The target is a DUF4325 domain-containing protein from Pseudomonadota.

Target sequence: MHIFIKDLVGANALTMTDGQKVFDAIHPNLKRDEAVILDFEGVNIFATPFFNAAVGRLLSDLSSDVLRDRLIFRNLSPLGSSVLRRVIENAKEYYGSTAAGRKIVDDAIADPHSHR

Starting nanobody, numbered sequentially from its first residue: QVQLQESGGGLVQAGGSLRLSCAASGSSLDSYEVGWYRQAPGKEREFVAGINIILNKEYADSVKGRFTISRDNAKNTVYLQMNSLKPEDTAVYYCAVSKEFGILFTRPDEDDYDYWGQGTQVTVSS

A model of the two together, with the target as the first chain:
């Protein structure tokens, strides 16, 4: 499955409502272990509510293998990757009490030289 | 189109350290997941370490605790700091980049990388 984000939400990926559209489009496929490519070609502006809704909530119930191999990002600008990184870091802290969230946190912490 | 140049290889005694660099030209590494691979004589190329654009890192079990991957997007360069080197680390080291990334480093199949460097030799003597 190849999703062009611009087609769903336009050039500005800002709102929780737009993030929910993306979540609803991809979550069933990911639960079935089907690959999804999120393509950000033509998306210029990003905000945390968008990625919190679209991606942050996936960390609560998807396995590390799905998050590694099934959810793939393309054409995300440096601005977009900065926002996504912040969302992922916050989501790890928030969902660290779930089994799936703990595994993601544990994988990220397993590198003894990445404490910065 | 991206061109990759590895550097920093050489001869080092066991227990020593080297820092490998993978410098890119032609395009920015900002949007690339980067992996380091190595190939010893008579062996298949194997994964060493990888880093994606949201700074998730992965290491082969054989190098965990000894090697550290990092990226400096301002210098358009990825580094592999190799400490406590062993003779079995002797190999040609390659960097490779992929336009795709996941929440965790994907460890793409070799054929799925978009660009490969030419390699730098690391030789660890006992």
């Amino acid at each position: 499955m190849h999703i062009f984000i611009k087609d769903l939400v336009g050039a500005n990926a800002l709102t929780m409502t737009d993030g929910q559209k993306v979540f609803d489009a991809i979550h069933p496929n990911l639960k079935r272990d089907e690959a999804v490519i999120l393509d950000f070609e033509g998306v210029n502006i990003f905000a945390t509510p968008f990625f919190n809704a679209a991606v942050g909530r996936l960390l609560s119930d998807l396995s590390s293998d799905v998050l590694r191999d099934r959810l793939i990002f393309r054409n995300l600008s440096p601005l977009g990757s900065s926002v996504l990184r912040r969302v992922i870091e916050n989501a790890k802290e928030y969902y660290g009490s779930t089994a799936a969230g703990r595994k993601i946190v544990d994988d990220a912490i397993a590198d003894p030289h990445s404490h910065r | 189109q991206v061109q990759l140049q590895e550097s920093g290889g050489g001869l080092v005694q066991a227990g020593g350290s080297l820092r490998l660099s993978c410098a890119a030209s032609g395009s920015s590494l900002d949007s690339y997941e980067v992996g380091w691979y190595r190939q010893a004589p008579g062996k298949e190329r194997e994964f060493v370490a990888g880093i994606n654009i949201i700074l998730n890192k992965e290491y082969a079990d054989s190098v965990k605790g000894r090697f550290t991957i990092s990226r400096d997007n301002a210098k358009n360069t990825v580094y592999l700091q190799m400490n406590s080197l062993k003779p079995e680390d002797t190999a040609v080291y390659y960097c490779a980049v992929s336009k795709e990334f996941g929440i965790l480093f994907t460890r793409p199949d070799e054929d799925d990388y978009d660009y490969w460097g030419q390699g730098t030799q690391v030789t660890v003597s006992s």

The effect of every swap is judged from modelled complexes and the scores computed for their interfaces, not from any measurement.

## Round 1: positions 101 and 105

The first swaps are p.Phe101Val and p.Phe105Leu, both in CDR3. Together they are predicted to impair binding severely, and the baseline stays as it is. In the baseline, binder Phe101 pairs backbone to backbone with the target's strand residue Phe73 and rests against Phe73, Leu76 and Leu84. Binder Phe105 makes a backbone hydrogen bond to the target's Arg68. The variant yields no pose reliable enough to show what replaces these contacts. Losing aromatic surface at both positions may contribute, but the two effects cannot be separated.

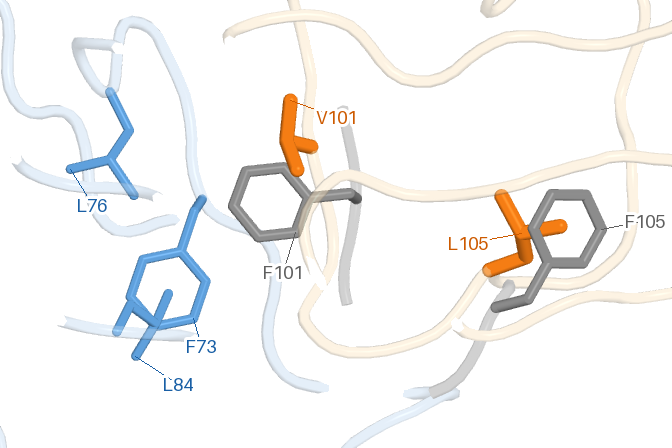
Close-up of p.Phe101Val and p.Phe105Leu, with the old side chains gray, the new ones orange and target residues Phe73, Leu76 and Leu84 blue. In every panel, a dashed line is a polar contact in that particular model; the text goes by what most predictions agree on, which may be fewer bonds.

## Round 2: positions 31 and 101

This round pairs p.Ser31Asn in CDR1 with p.Phe101Asp in CDR3. The pair is expected to be a much weaker binder, so the baseline is kept. Binder Ser31 has only a marginal contact with the target's Leu76, whereas Phe101 sits among Phe73, Leu76 and Leu84. No trustworthy pose emerges for the variant. A likely reason is that Asp101 would bring a negative charge to a largely apolar patch, though Asn31 changes alongside it.

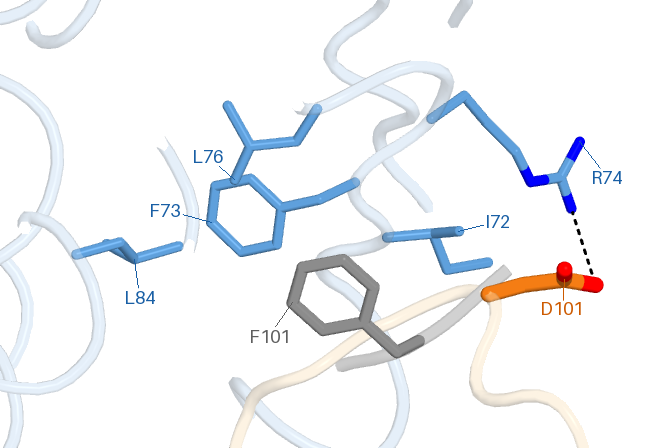
Close-up of p.Phe101Asp, with target residues Ile72, Phe73, Arg74, Leu76 and Leu84.

## Round 3: positions 100 and 106

Two CDR3 swaps come next, p.Glu100Asp and p.Thr106Arg. The combination is predicted to improve binding, and both are carried into the new baseline. Asp100 keeps the salt bridge to the target's Arg74 and its contact with Ile72, but no longer lies against Arg74 as Glu100 did. At 106, Thr made only slight contact with the target's Arg68 and Ile72, while Arg lies against Arg68. The longer side chain probably covers more of the surface there, despite the like charges.

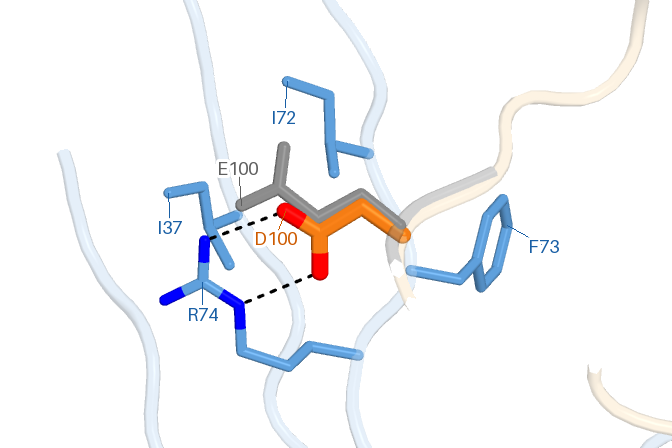
Close-up of p.Glu100Asp, with target residues Ile37, Ile72, Phe73 and Arg74.

## Round 4: positions 28, 53, 100 and 103

The swaps are p.Ser28Ile in CDR1, p.Ile53Tyr in CDR2, and p.Asp100Met and p.Ile103Asn in CDR3. The set is computed to be strongly unfavorable, and the baseline is unchanged. Binder Ser28 has no lasting contact to lose. Ile53 touches the target's Ser81, Asp100 holds the salt bridge to Arg74, and Ile103 lies against Phe73 and Ile88. The new contacts cannot be read with any confidence. Met100 carries no charge, so it cannot keep the salt bridge, which may be part of the problem.

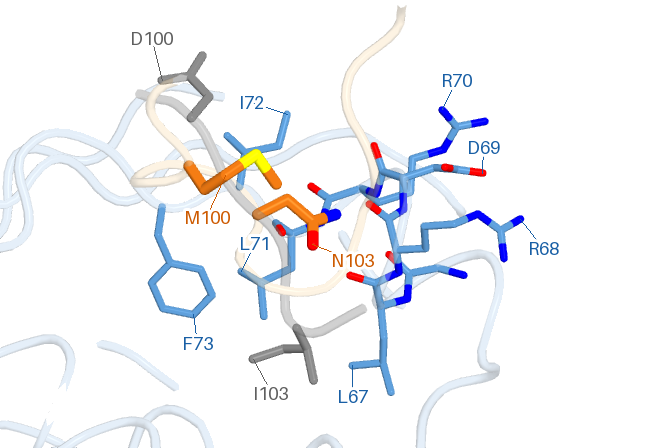
Close-up of p.Ile103Asn and p.Asp100Met, laid onto the earlier design's pose, with target residues Val66 through Phe73.

## Round 5: positions 28, 31, 54 and 102

Here p.Ser28Asn and p.Ser31Leu change CDR1, p.Ile54Leu changes CDR2 and p.Gly102Ile changes CDR3. Binding is predicted to be badly impaired, and the baseline remains. Binder Ile54 sits against the target's Arg85. Gly102 lies close to Leu67, Arg68, Leu71 and Phe73 with only slight contact, and Ser31 grazes Leu76 and Pro78. The model does not settle on a dependable pose. Bulky Ile102 may crowd this close-fitting spot, but the bundle leaves that unproven.

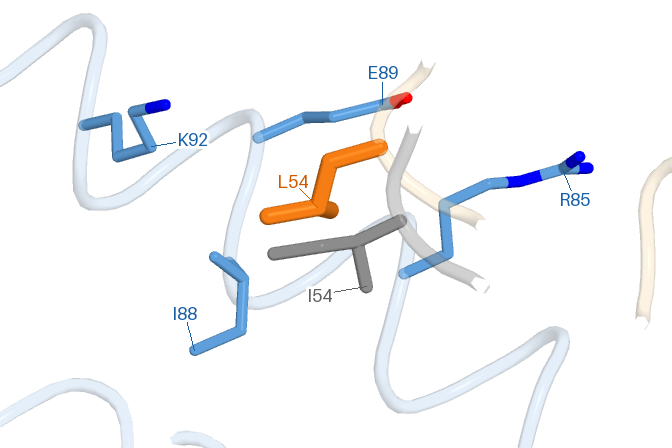
Close-up of p.Ile54Leu, with target residues Arg85, Ile88, Glu89 and Lys92.

## Round 6: positions 53 and 101

The swaps are p.Ile53Leu in CDR2 and p.Phe101Leu in CDR3. This variant is expected to be a far weaker binder than the baseline, which stands. Ile53 touches the target's Ser81, and Phe101 again occupies the patch of Phe73, Leu76 and Leu84. The variant's own contacts remain uncertain. Leu101 is apolar but not aromatic, which suggests that greasiness alone may not suffice there.

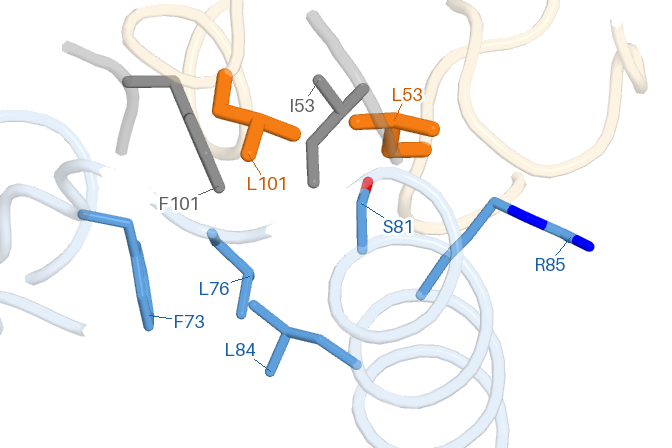
Close-up of p.Phe101Leu and p.Ile53Leu, with target residues Phe73, Leu76, Ser81, Leu84 and Arg85.

## Round 7: positions 101 and 106

This round tests p.Phe101Leu again, now with p.Arg106Leu. The pair is computed to be highly unfavorable, so neither swap is kept. Phe101 has the same role as before, and Arg106 lies against the target's Arg68. Again there is no pose firm enough to interpret. Leu101 has now failed with different partners, which fits a need for the aromatic ring, while the cost of Leu106 stays hidden.

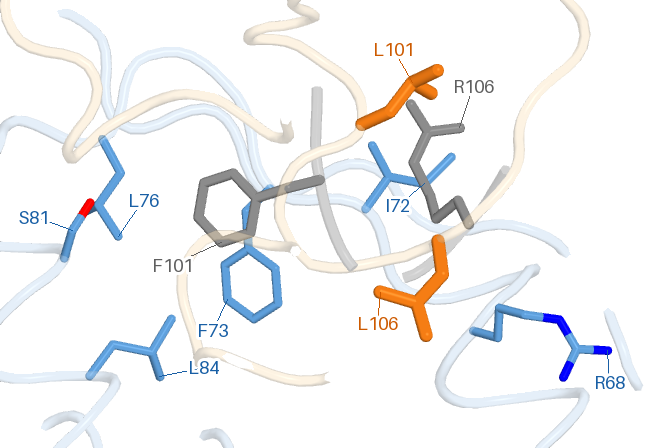
Close-up of p.Phe101Leu and p.Arg106Leu, laid onto the earlier design's pose, with target residues Arg68, Ile72, Phe73, Leu76, Ser81 and Leu84.

## Round 8: positions 28, 30, 100 and 105

The swaps are p.Ser28Arg and p.Asp30Ser in CDR1, with p.Asp100Glu and p.Phe105His in CDR3. Together they are predicted to impair binding severely, and the baseline holds. Asp30 rests against the target's Pro78, Asp100 bridges to Arg74, and Phe105 now has only a slight contact with Arg68. Glu100 keeps the acidic charge, so it is not an obvious culprit. With no reliable pose, the contacts do not single out a cause.

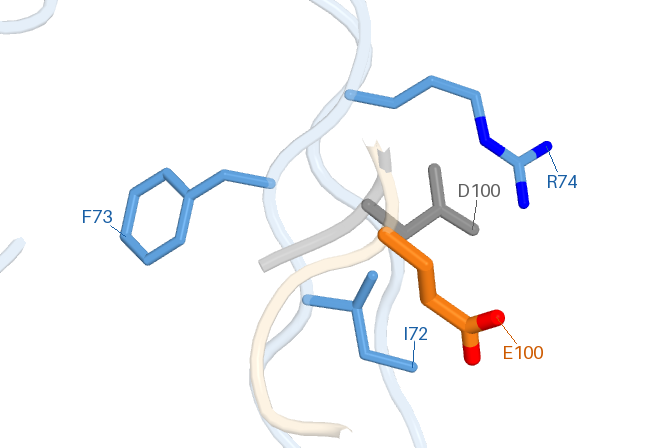
Close-up of p.Asp100Glu, laid onto the earlier design's pose, with target residues Ile72, Phe73 and Arg74.

## Round 9: positions 33, 53, 100 and 102

The set is p.Glu33Gln in CDR1, p.Ile53Val in CDR2, and p.Asp100Glu and p.Gly102Ser in CDR3. It is predicted to improve binding, and all of it enters the new baseline. Glu100 keeps the salt bridge and regains contact with the target's Arg74 alongside Ile72. Ser102 hydrogen-bonds to the backbone of Arg68 and Leu71, which Gly, lacking a side chain, could not do in this way; that is a plausible source of the gain. Val53 has less contact with Ser81 than Ile53 did, but neighboring Ile54 now reaches that residue, and Arg106 reaches Ile72. Residue 33 touches nothing on the target before or after.

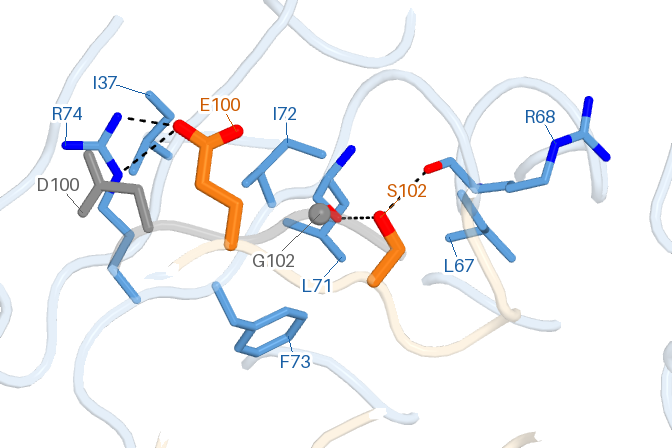
Close-up of p.Asp100Glu and p.Gly102Ser, with target residues Ile37, Leu67, Arg68, Leu71, Ile72, Phe73 and Arg74.

## Round 10: positions 98 and 99

Two neighboring CDR3 swaps follow, p.Ser98Thr and p.Lys99Arg. They are computed to leave binding essentially unchanged, and the baseline is not updated. Residue 98 has no steady contact with the target in either form. Lys99 lightly touches the target's Phe73, Arg74 and Asn75, and Arg99 ends up near Arg74, another positive charge. Since Lys and Arg are both positive, the electrostatics probably change little.

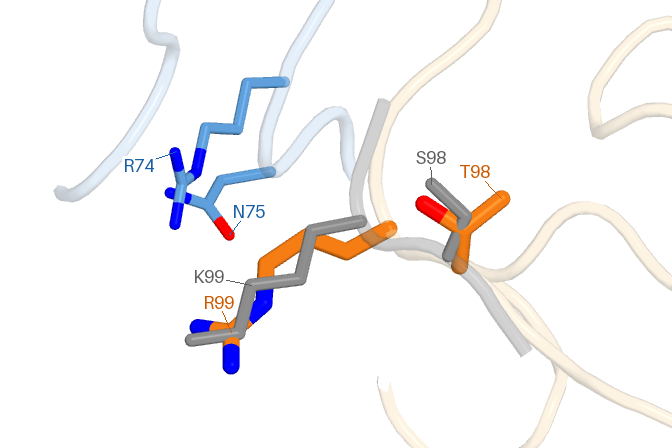
Close-up of p.Lys99Arg and p.Ser98Thr, with target residues Arg74 and Asn75.

## Round 11: positions 30 and 102

The swaps are p.Asp30Ser in CDR1 and p.Ser102Phe in CDR3. The result is expected to be a much weaker binder, and the baseline stays. Asp30 lies against the target's Pro78, while Ser102 hydrogen-bonds to the backbone of Arg68 and Leu71. The variant's pose is too uncertain to compare. Phe102 has no polar side-chain group to keep those hydrogen bonds, a likely handicap, though Ser30 could also matter.

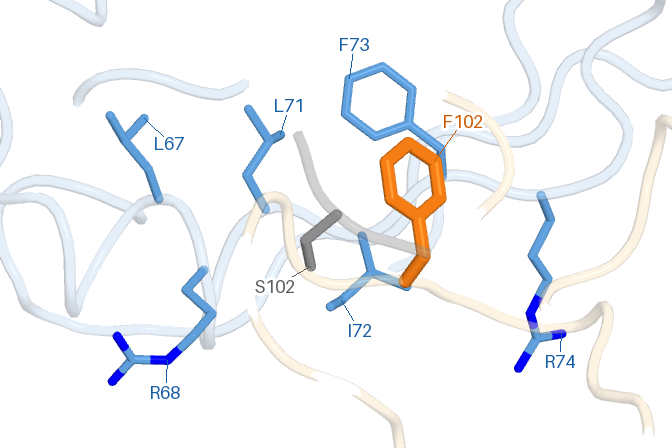
Close-up of p.Ser102Phe, laid onto the earlier design's pose, with target residues Leu67, Arg68, Leu71, Ile72, Phe73 and Arg74.

## Round 12: positions 31, 53, 102 and 109

This set is p.Ser31Asn, p.Val53Thr, p.Ser102Gly and p.Asp109Ser. It is predicted to impair binding greatly, so the baseline is retained. This time the contacts can be followed. Asn31 sits against the target's Pro78, where Ser31 sat against Asn75. Thr53 gains a hydrogen bond to Ser81. Gly102 gives up the hydrogen bonds to the backbone of Arg68 and Leu71 and keeps only slight contact. Residue 109 touches nothing in either form. Losing the polar side chain at 102 may account for some of the drop, but hardly seems to explain its full size.

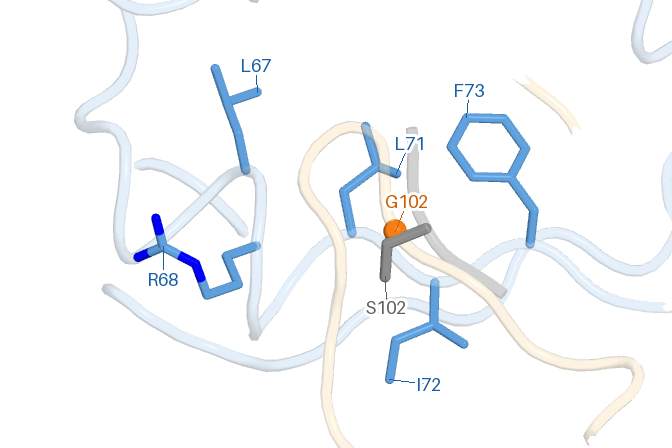
Close-up of p.Ser102Gly, with target residues Leu67, Arg68, Leu71, Ile72 and Phe73.

## Round 13: positions 31 and 99

The swaps are p.Ser31Tyr in CDR1 and p.Lys99Arg in CDR3. The pair is predicted to improve binding, and both become part of the new baseline. Ser31 reached only the target's Asn75, whereas Tyr31 spreads over Asn75, Leu76, Ser77 and Pro78. Arg99 now lies along Arg74 and hydrogen-bonds with Asn75, including backbone to backbone, and Val53 settles against Ser81. The large aromatic Tyr probably helps by covering more of the loop, since Arg99 brought no clear gain in round 10.

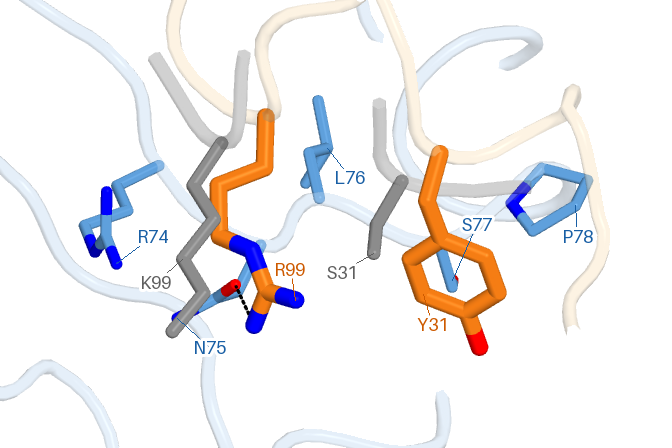
Close-up of p.Ser31Tyr and p.Lys99Arg, with target residues Arg74, Asn75, Leu76, Ser77 and Pro78.

## Round 14: positions 31 and 104

Now p.Tyr31Asp is combined with p.Leu104His. Binding is predicted to suffer heavily, and the baseline is kept. Asp31 retains only faint contact with the target's Leu76, Ser77 and Pro78 and loses Asn75. His104 still meets Ser64 and Arg68 but gives up Lys103 and Ile104. The smaller Asp side chain likely covers less of the loop, though the share due to each swap is unknown.

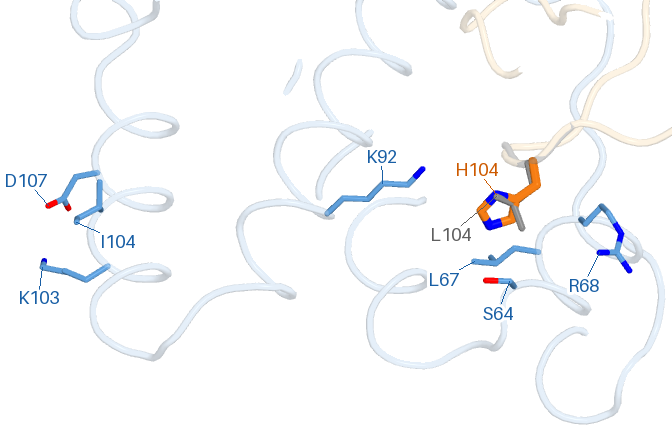
Close-up of p.Leu104His, with target residues Ser64, Leu67, Arg68, Lys92, Lys103, Ile104 and Asp107.

## Round 15: positions 31, 99, 101 and 102

The swaps are p.Tyr31Met, p.Arg99Asn, p.Phe101Met and p.Ser102Met. The combination is computed to be deeply unfavorable, and the baseline does not move. It alters the Tyr31 contacts with the target's 75–78 loop, the Arg99 contacts with Arg74 and Asn75, the Phe101 patch and the Ser102 hydrogen bonds all at once. No dependable pose shows what survives. The loss of aromatic rings at 31 and 101 may weigh on the result.

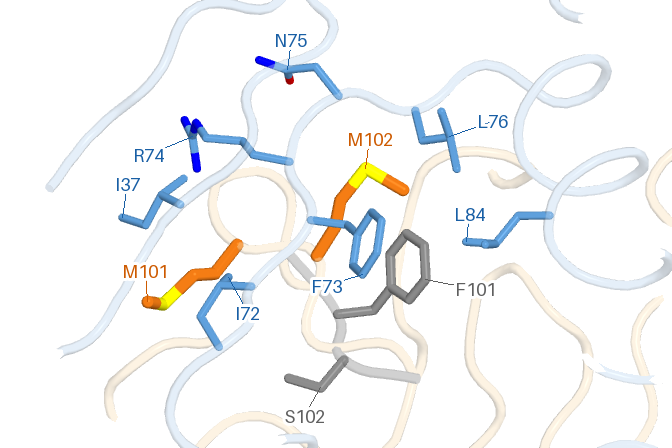
Close-up of p.Phe101Met and p.Ser102Met, laid onto the earlier design's pose, with target residues Ile37, Ile72, Phe73, Arg74, Asn75, Leu76 and Leu84.

## Round 16: positions 104 and 110

The swaps are p.Leu104Phe and p.Glu110Leu, both in CDR3. Predicted binding is about level with the baseline, which is not replaced. Phe104 keeps the target's Ser64 and Arg68 and trades Lys103 and Ile104 for Leu67 and Lys92. Ser102 gains a hydrogen bond to the backbone of Leu67 and Ile103 reaches Val55, but Arg99 loses its hydrogen bonds to Asn75. Residue 110 has no steady contact in either form. The gains and losses may roughly cancel.

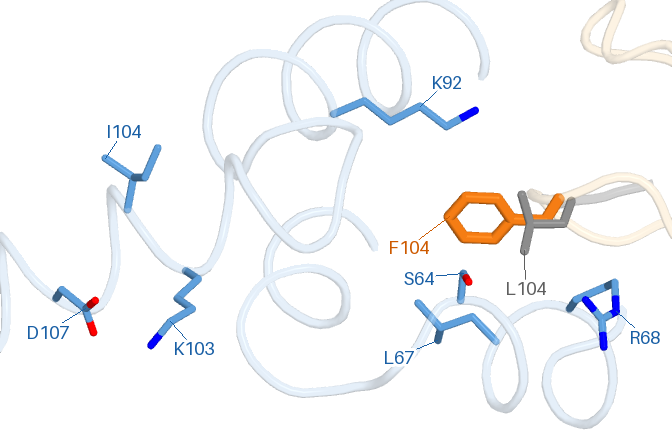
Close-up of p.Leu104Phe, with target residues Ser64, Leu67, Arg68, Lys92, Lys103, Ile104 and Asp107.

## What this target wants from a binder

The best design overall is the baseline set in round 13, which is expected to be a far stronger binder than the starting nanobody. It differs from the start by Tyr31, Gln33, Val53, Arg99, Ser102 and Arg106; position 100 is back to its original Glu.

Final sequence: QVQLQESGGGLVQAGGSLRLSCAASGSSLDYYQVGWYRQAPGKEREFVAGINVILNKEYADSVKGRFTISRDNAKNTVYLQMNSLKPEDTAVYYCAVSREFSILFRRPDEDDYDYWGQGTQVTVSS

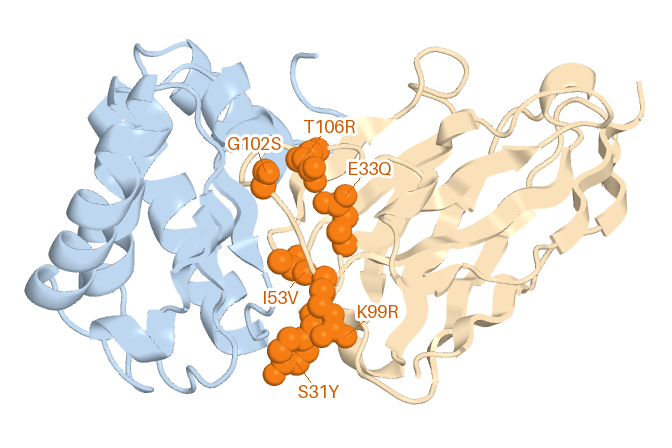
The whole final complex, with the target pale blue, the binder pale orange and the side chains that differ from the start shown as orange spheres.

The predictions favor a CDR3 that lines the target's 71–74 strand and reaches the neighboring helices. Position 101 favors Phe against the target's Phe73, Leu76 and Leu84; Val, Asp, Leu and Met all appear only in variants predicted to be much worse. Position 100 favors an acid, Glu or Asp, facing Arg74. At 102, a small polar Ser suits the backbone of Arg68 and Leu71, and bulky apolar residues are best avoided. Position 104 accepts Leu or Phe, while His fares badly alongside Asp31. Arg at 106 looks useful beside Arg68 and Ile72.

In CDR1, position 31 favors a broad aromatic Tyr over the 75–78 loop, and Asp30 is best left alone, since Ser there appears only in losing sets. In CDR2, a compact Val at 53 is compatible with the better designs, next to Ile54 and Leu55 by Ser81, Leu84 and Arg85.

Every round changed more than one residue, so these are leanings rather than isolated effects. The support is firmest for Phe101, whose replacements failed with several different partners, and weaker for positions such as 30, 103 and 106, where the harm may belong to a companion swap.